# Minibinder variants against TfoX N-terminal domain-containing protein

The target is TfoX N-terminal domain-containing protein.

Target sequence: MRAAISKQTGLAEKEMFGGIAFLLGGNMAVGVHGEDLIVRVPPADTEALLREPGARPFTLSGRPMSAGWLLVAPPGYATEAGLRVWVARGVAFASSLPKKTPKRKR

Starting binder sequence: GPEERELAYVQRTLFELDLVLKDMAIGLEFVFEVLYELAKNATSKESLEEIIEMVEELEDDPELLEKIFKEHPSLKKSFEEIKEELKKKQ

Structure prediction before any mutation:
Amino acid sequence: MRAAISKQTGLAEKEMFGGIAFLLGGNMAVGVHGEDLIVRVPPADTEALLREPGARPFTLSGRPMSAGWLLVAPPGYATEAGLRVWVARGVAFASSLPKKTPKRKR
Amino acid sequence: GPEERELAYVQRTLFELDLVLKDMAIGLEFVFEVLYELAKNATSKESLEEIIEMVEELEDDPELLEKIFKEHPSLKKSFEEIKEELKKKQ
Repeated sequence: MRAAISKQTGLAEKEMFGGIAFLLGGNMAVGVHGEDLIVRVPPADTEALLREPGARPFTLSGRPMSAGWLLVAPPGYATEAGLRVWVARGVAFASSLPKKTPKRKR
Repeated sequence: GPEERELAYVQRTLFELDLVLKDMAIGLEFVFEVLYELAKNATSKESLEEIIEMVEELEDDPELLEKIFKEHPSLKKSFEEIKEELKKKQ
């Protein structure tokens, strides 16, 4: 999964706590942890996208934090095309976000 | 085994927590509550090392911590309590 997302996007990668975050302009577009894909989407689209195969709410310690975040289990990316679509959604959303403010320099 | 299950849970929870912190979106008090519970309940060396790594990452980002504590002054004490729990287990 990591290699395919890297090839499709060319985004910066950050390894953390056994997973990988793919960052565009300092904003996460997609993440990978275990067999799960974490995808940022427009908050308004979250309920509709939860109806897609394998899509589940993103949680922190069991508390749903799903507005603008989805977890996609293997059925949702069972094909290369399915994976590409989810990854493209995350990249499109991250590209719509303000880039992180440049660090102040002296 | 039980230690491996604990480590997997801790890693997944810290991954989720780190994403929430970067977004600054919701419930910083809940984020620190979760981190405190991880610190208090950890029993394996590997789990403790992951939790310590998270605390070290926060301390290595003083601008983030200052922003958090300005918006939520009570979390400064919560952060010290988290570090105290980790010290007890080292």

All structures and binding effects here are predicted by computation, and none comes from an experiment.

## Helix 1 and the target's strands

Mutating Asp18 to Tyr in the binder's helix 1 is predicted to boost binding. The aspartate lies against the target's Met16 and Phe17, and the tyrosine keeps both while reaching Lys14. An aromatic ring probably suits these nonpolar neighbors better than a carboxylate does. Among other nearby changes, binder Glu57 gains a salt bridge to target Lys14. This variant becomes the current lead.

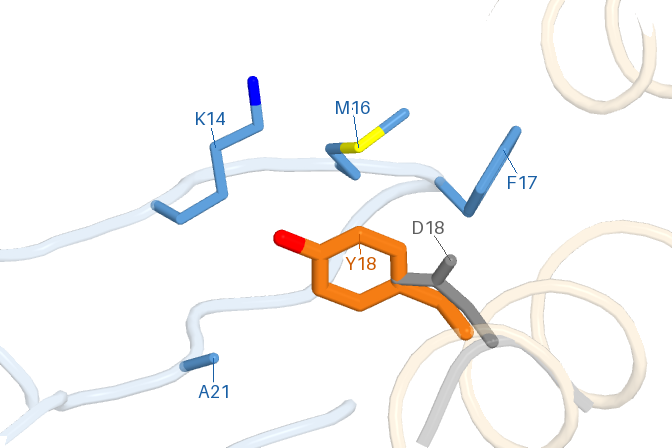
Asp18 to Tyr, with the old side chain in gray, the new one in orange, and target residues including Lys14, Met16 and Phe17 in blue. Each close-up shows one of several predicted models, with close polar atoms joined by dashes; the text counts only contacts that most of the models share.

Computed binding goes down sharply when binder Phe15, a turn earlier, changes to Ala. In the current lead its ring rests on the target's Gly19, Ile20 and His33. The variant has no reliably modelled binding position, plausibly because a methyl group leaves that surface uncovered.

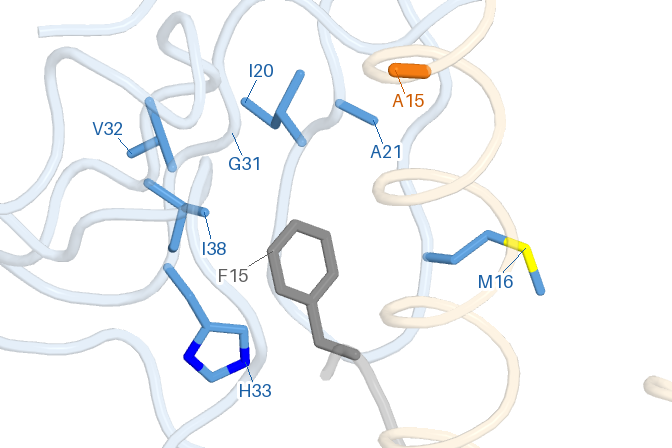
Phe15 to Ala, overlaid on the current lead's pose near target Met16, Ile20 and His33.

Phe15 to Asp is also computed to be strongly unfavorable, and its placement on the target is uncertain. Besides losing the ring's contacts, it would put a charge where water is likely scarce.

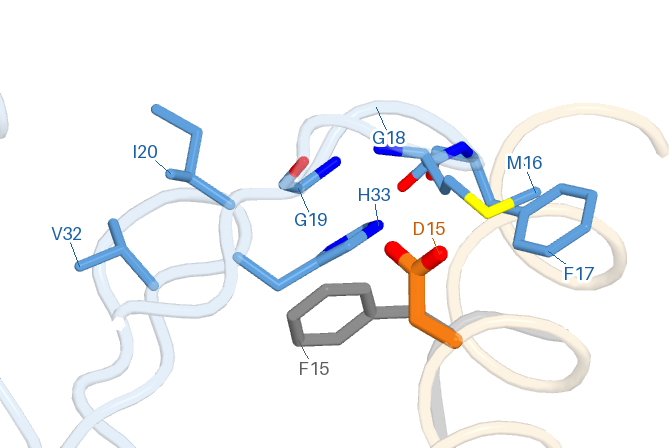
Phe15 to Asp, overlaid on the current lead's pose near target Gly19, Ile20 and His33.

With Asp23 to Gly, late in helix 1, the design is expected to be a much weaker binder. The aspartate forms a salt bridge with target Arg40 and leans on Trp69. Glycine has no side chain for either role and may loosen the helix, which could explain why no dependable complex emerges.

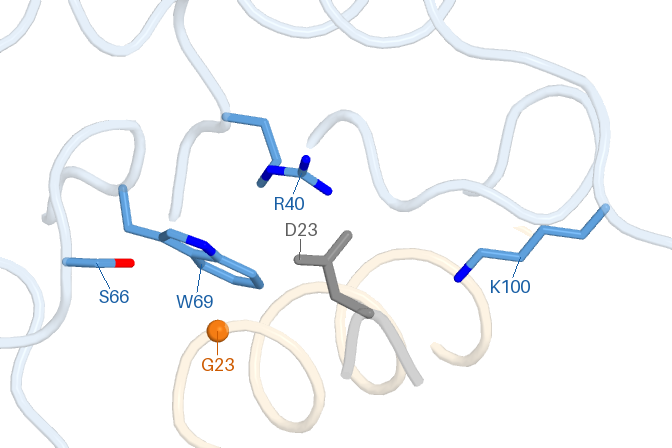
Asp23 to Gly, superimposed on the current lead beside target Arg40 and Trp69.

## Along the target's Phe58 to Ser66 loop

Ile26 to Trp, in the binder loop after helix 1, is predicted to diminish binding greatly. Isoleucine only grazes the target's Met65 and Ser66, yet the variant cannot be placed with confidence. The indole may be too bulky here, though such light contacts do not establish a cause.

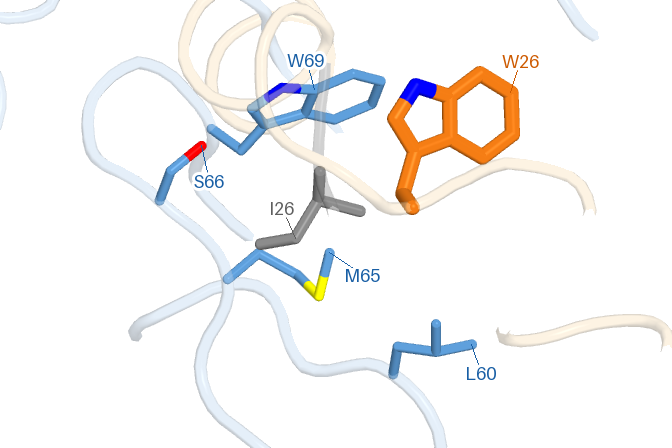
Ile26 to Trp, overlaid on the current lead's pose near target Met65 and Ser66.

On the binder's helix 2, Phe30 to Trp leaves computed binding about the same. Either ring lies against the target's Leu60 and Arg63, so the larger one finds no new partner, and binder Glu16 loses its hydrogen bond to the backbone of target Ser61. The current lead keeps Phe30.

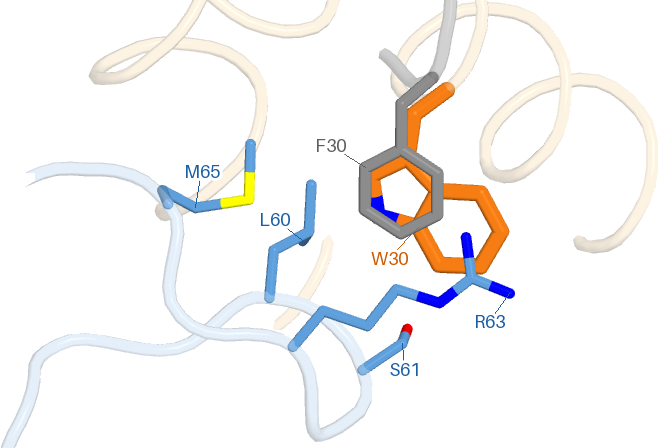
Phe30 to Trp beside target Leu60, Ser61 and Arg63.

Changing Glu16 to His in helix 1 makes a far poorer predicted binder. The glutamate lies along target Phe58 and Leu60 and bonds to the Ser61 backbone, whereas the variant has no trustworthy pose. Since the previous variant loses that bond at no evident cost, the shape or charge of the side chain may matter too.

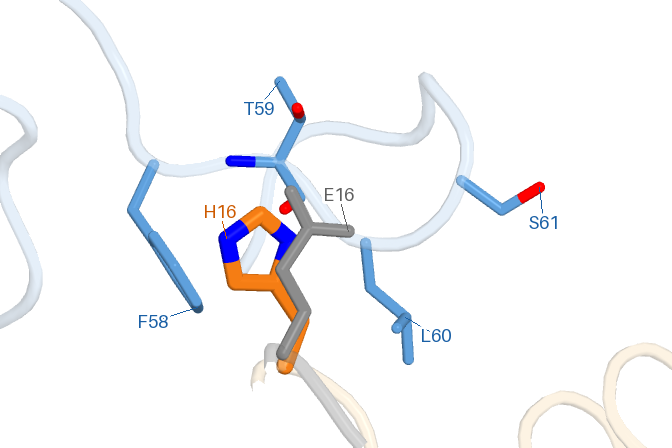
Glu16 to His, superimposed on the current lead beside target Phe58, Leu60 and Ser61.

## The central face of helix 1

The binder mutation Phe15 to Tyr is computed to be highly unfavorable. It adds just a hydroxyl to the ring that meets target Gly19, Ile20 and His33, but the binding arrangement becomes uncertain. Together with the Ala and Asp variants, this suggests a snug site that needs nonpolar bulk and cannot accommodate a polar tip.

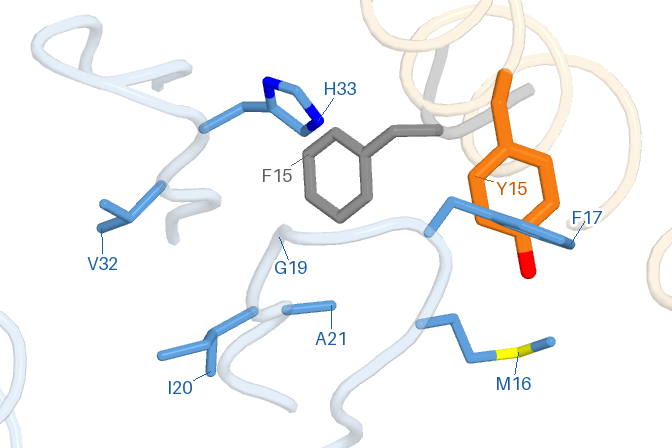
Phe15 to Tyr, overlaid on the current lead's pose near target Gly19, Ile20 and His33.

With binder Leu19 to Ile, computed binding goes up substantially. Both isomers touch the target's Met28, Phe58 and Trp69, and the new contacts arise elsewhere. Binder Arg12 hydrogen-bonds to the backbone of target His33, binder Phe15 meets target Ile38, and binder Val20 meets target Phe58. Branching closer to the backbone may let the helix seat more closely. This variant, carrying Tyr18 and Ile19, is now the current lead.

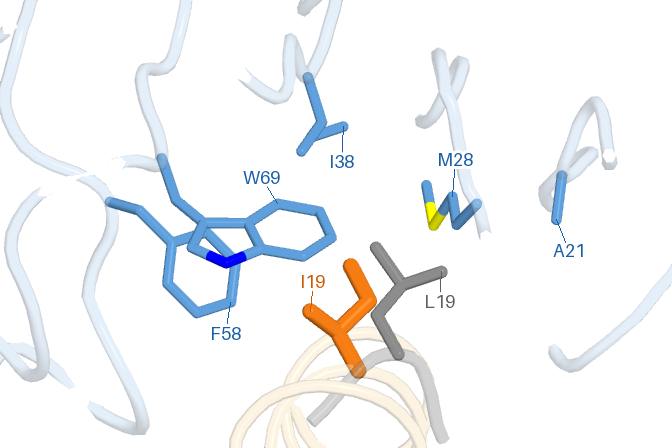
Leu19 to Ile among target Met28, Phe58 and Trp69.

On this new background, Asp23 to Gly is again predicted to diminish binding severely. The binder's aspartate now forms salt bridges with both Arg40 and Lys100 of the target, makes a backbone hydrogen bond to Arg40, and still touches Trp69. With glycine the complex is not reliably modelled, so Ile19 apparently cannot make up for the loss.

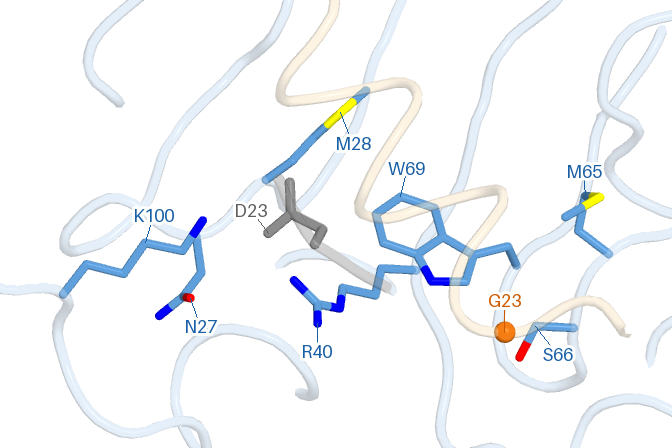
Asp23 to Gly, superimposed on the current lead beside target Arg40, Trp69 and Lys100.

## Around the target's Phe17 and Arg40

Glu50 to Met, in helix 3, yields a much poorer predicted binder. Both side chains merely brush target Phe17. Binder Arg12 loses its hydrogen bond to target His33, although binder Lys22 is also no longer close to the like charge of target Lys103. These changes do not readily explain so large a drop.

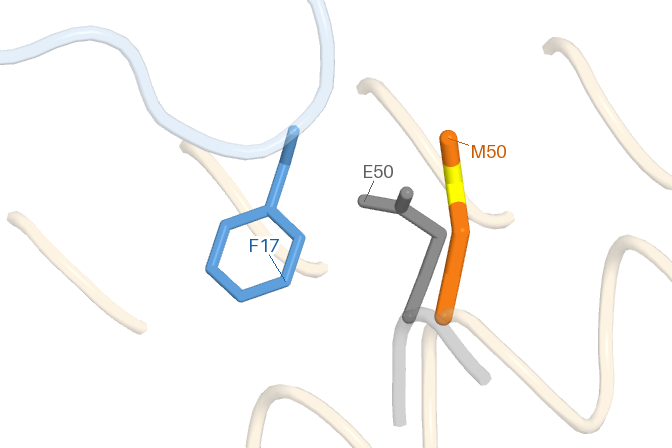
Glu50 to Met beside target Phe17.

In the binder's helix 1, Gln11 to Ser is computed to be very unfavorable. Glutamine rests against target Phe17, while the serine variant has no well-defined position on the target. Serine is probably too short to cover the ring, and it is also a poorer helix former.

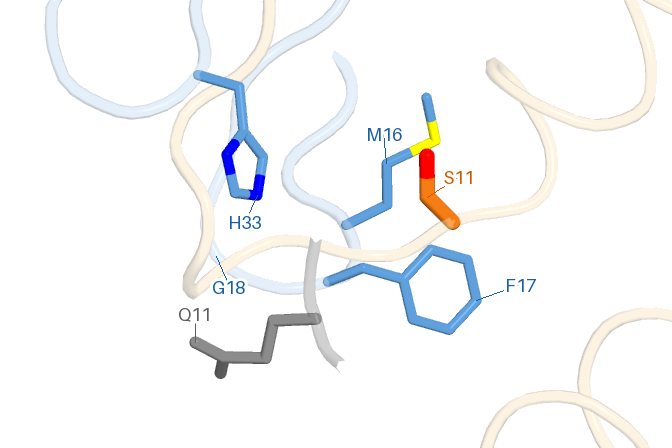
Gln11 to Ser, overlaid on the current lead's pose near target Phe17 and Gly18.

Binder Asp23 to Ala sends computed binding down steeply. Alanine cannot pair with the target's Arg40 and Lys100, and no convincing complex results. Because alanine suits a helix well, the missing carboxylate is a likelier explanation than flexibility for both the Ala and Gly outcomes.

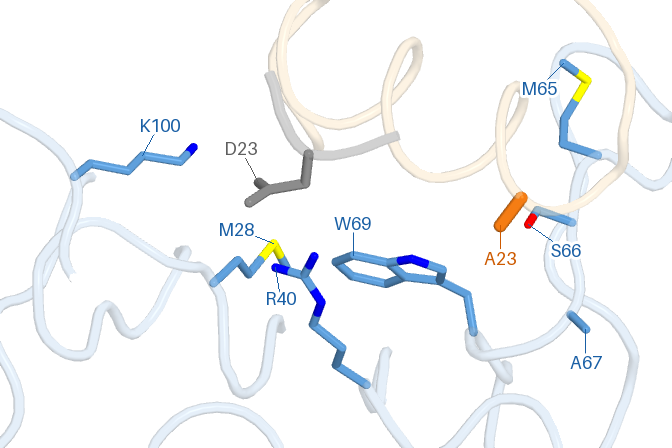
Asp23 to Ala, superimposed on the current lead beside target Arg40, Trp69 and Lys100.

## Helices 2 and 3 at the rim

The variant with Val31 to Ala in helix 2 is expected to be a stronger binder. Either residue makes only glancing contact with target Leu60, but binder Tyr18 gains a contact with target Met28. The effect may be indirect, with the smaller side chain letting the helices settle differently. Ala31 joins Tyr18 and Ile19 in the current lead.

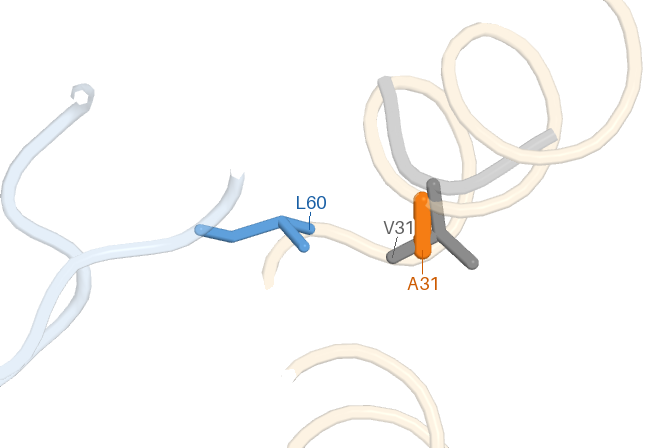
Val31 to Ala beside target Leu60.

Glu57 to Asn, in the binder's helix 3, is predicted to diminish binding markedly. The salt bridge to target Lys14 disappears, asparagine only skims target Phe17, and the binder shifts position. Its Arg12 loses the hydrogen bond to target His33 and its packing against Asp36, and its Tyr18 parts from target Lys14.

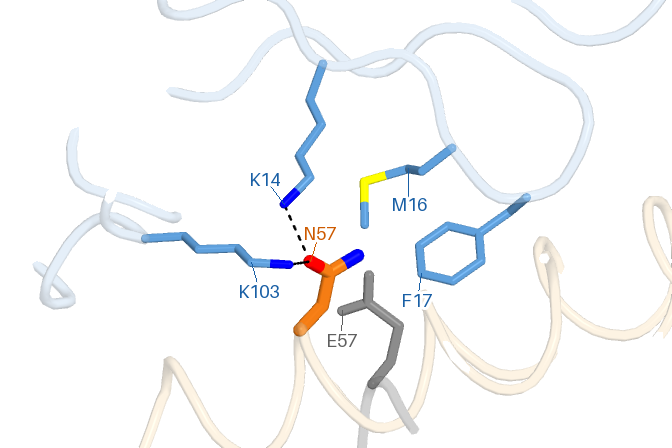
Glu57 to Asn near target Lys14, Met16 and Phe17.

Reversing the charge with Glu57 to Lys is computed to be roughly neutral. Lysine gives up the salt bridge and lies against target Phe17, while binder Tyr18 loses contact with target Lys14 and Phe17. The bridge therefore seems replaceable, perhaps because a long side chain can supply packing that the shorter asparagine cannot. Glu57 stays in the current lead.

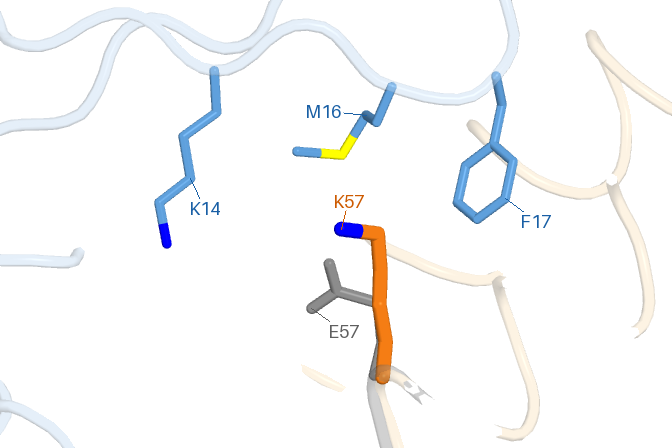
Glu57 to Lys near target Lys14, Met16 and Phe17.

## The whole interface

The best design overall combines Asp18 to Tyr, Leu19 to Ile and Val31 to Ala. It is a far better predicted binder than the starting design, and its interface is modelled with confidence.

Final binder sequence: GPEERELAYVQRTLFELYIVLKDMAIGLEFAFEVLYELAKNATSKESLEEIIEMVEELEDDPELLEKIFKEHPSLKKSFEEIKEELKKKQ

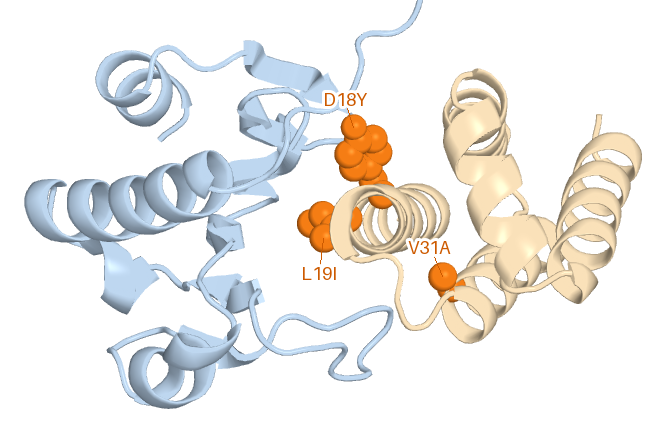
The final complex, with the target in pale blue, the binder in pale orange, and side chains that differ from the start as orange spheres.

The predictions favor an interface carried by the binder's helix 1, with a closely fitted nonpolar center. That means Phe at 15 against target Gly19, Ile20 and His33, Tyr over Asp at 18 beside target Met16 and Phe17, and Ile over Leu at 19 against target Met28, Phe58 and Trp69. Around this center they favor the binder's Gln11 on target Phe17, its Glu16 along the target's Phe58 to Ser61 stretch, and its acidic Asp23 paired with target Arg40 and Lys100.

At the binder's rim, the predictions prefer a small Ala at 31 and Glu over Met at 50, and they accept Phe or Trp at 30 and a long Glu or Lys at 57. The changes they argue against are shrinking Phe15 or making it polar, removing the carboxylate at 23, shortening the side chains at 11 or 57, and placing His at 16 or a bulky Trp at 26.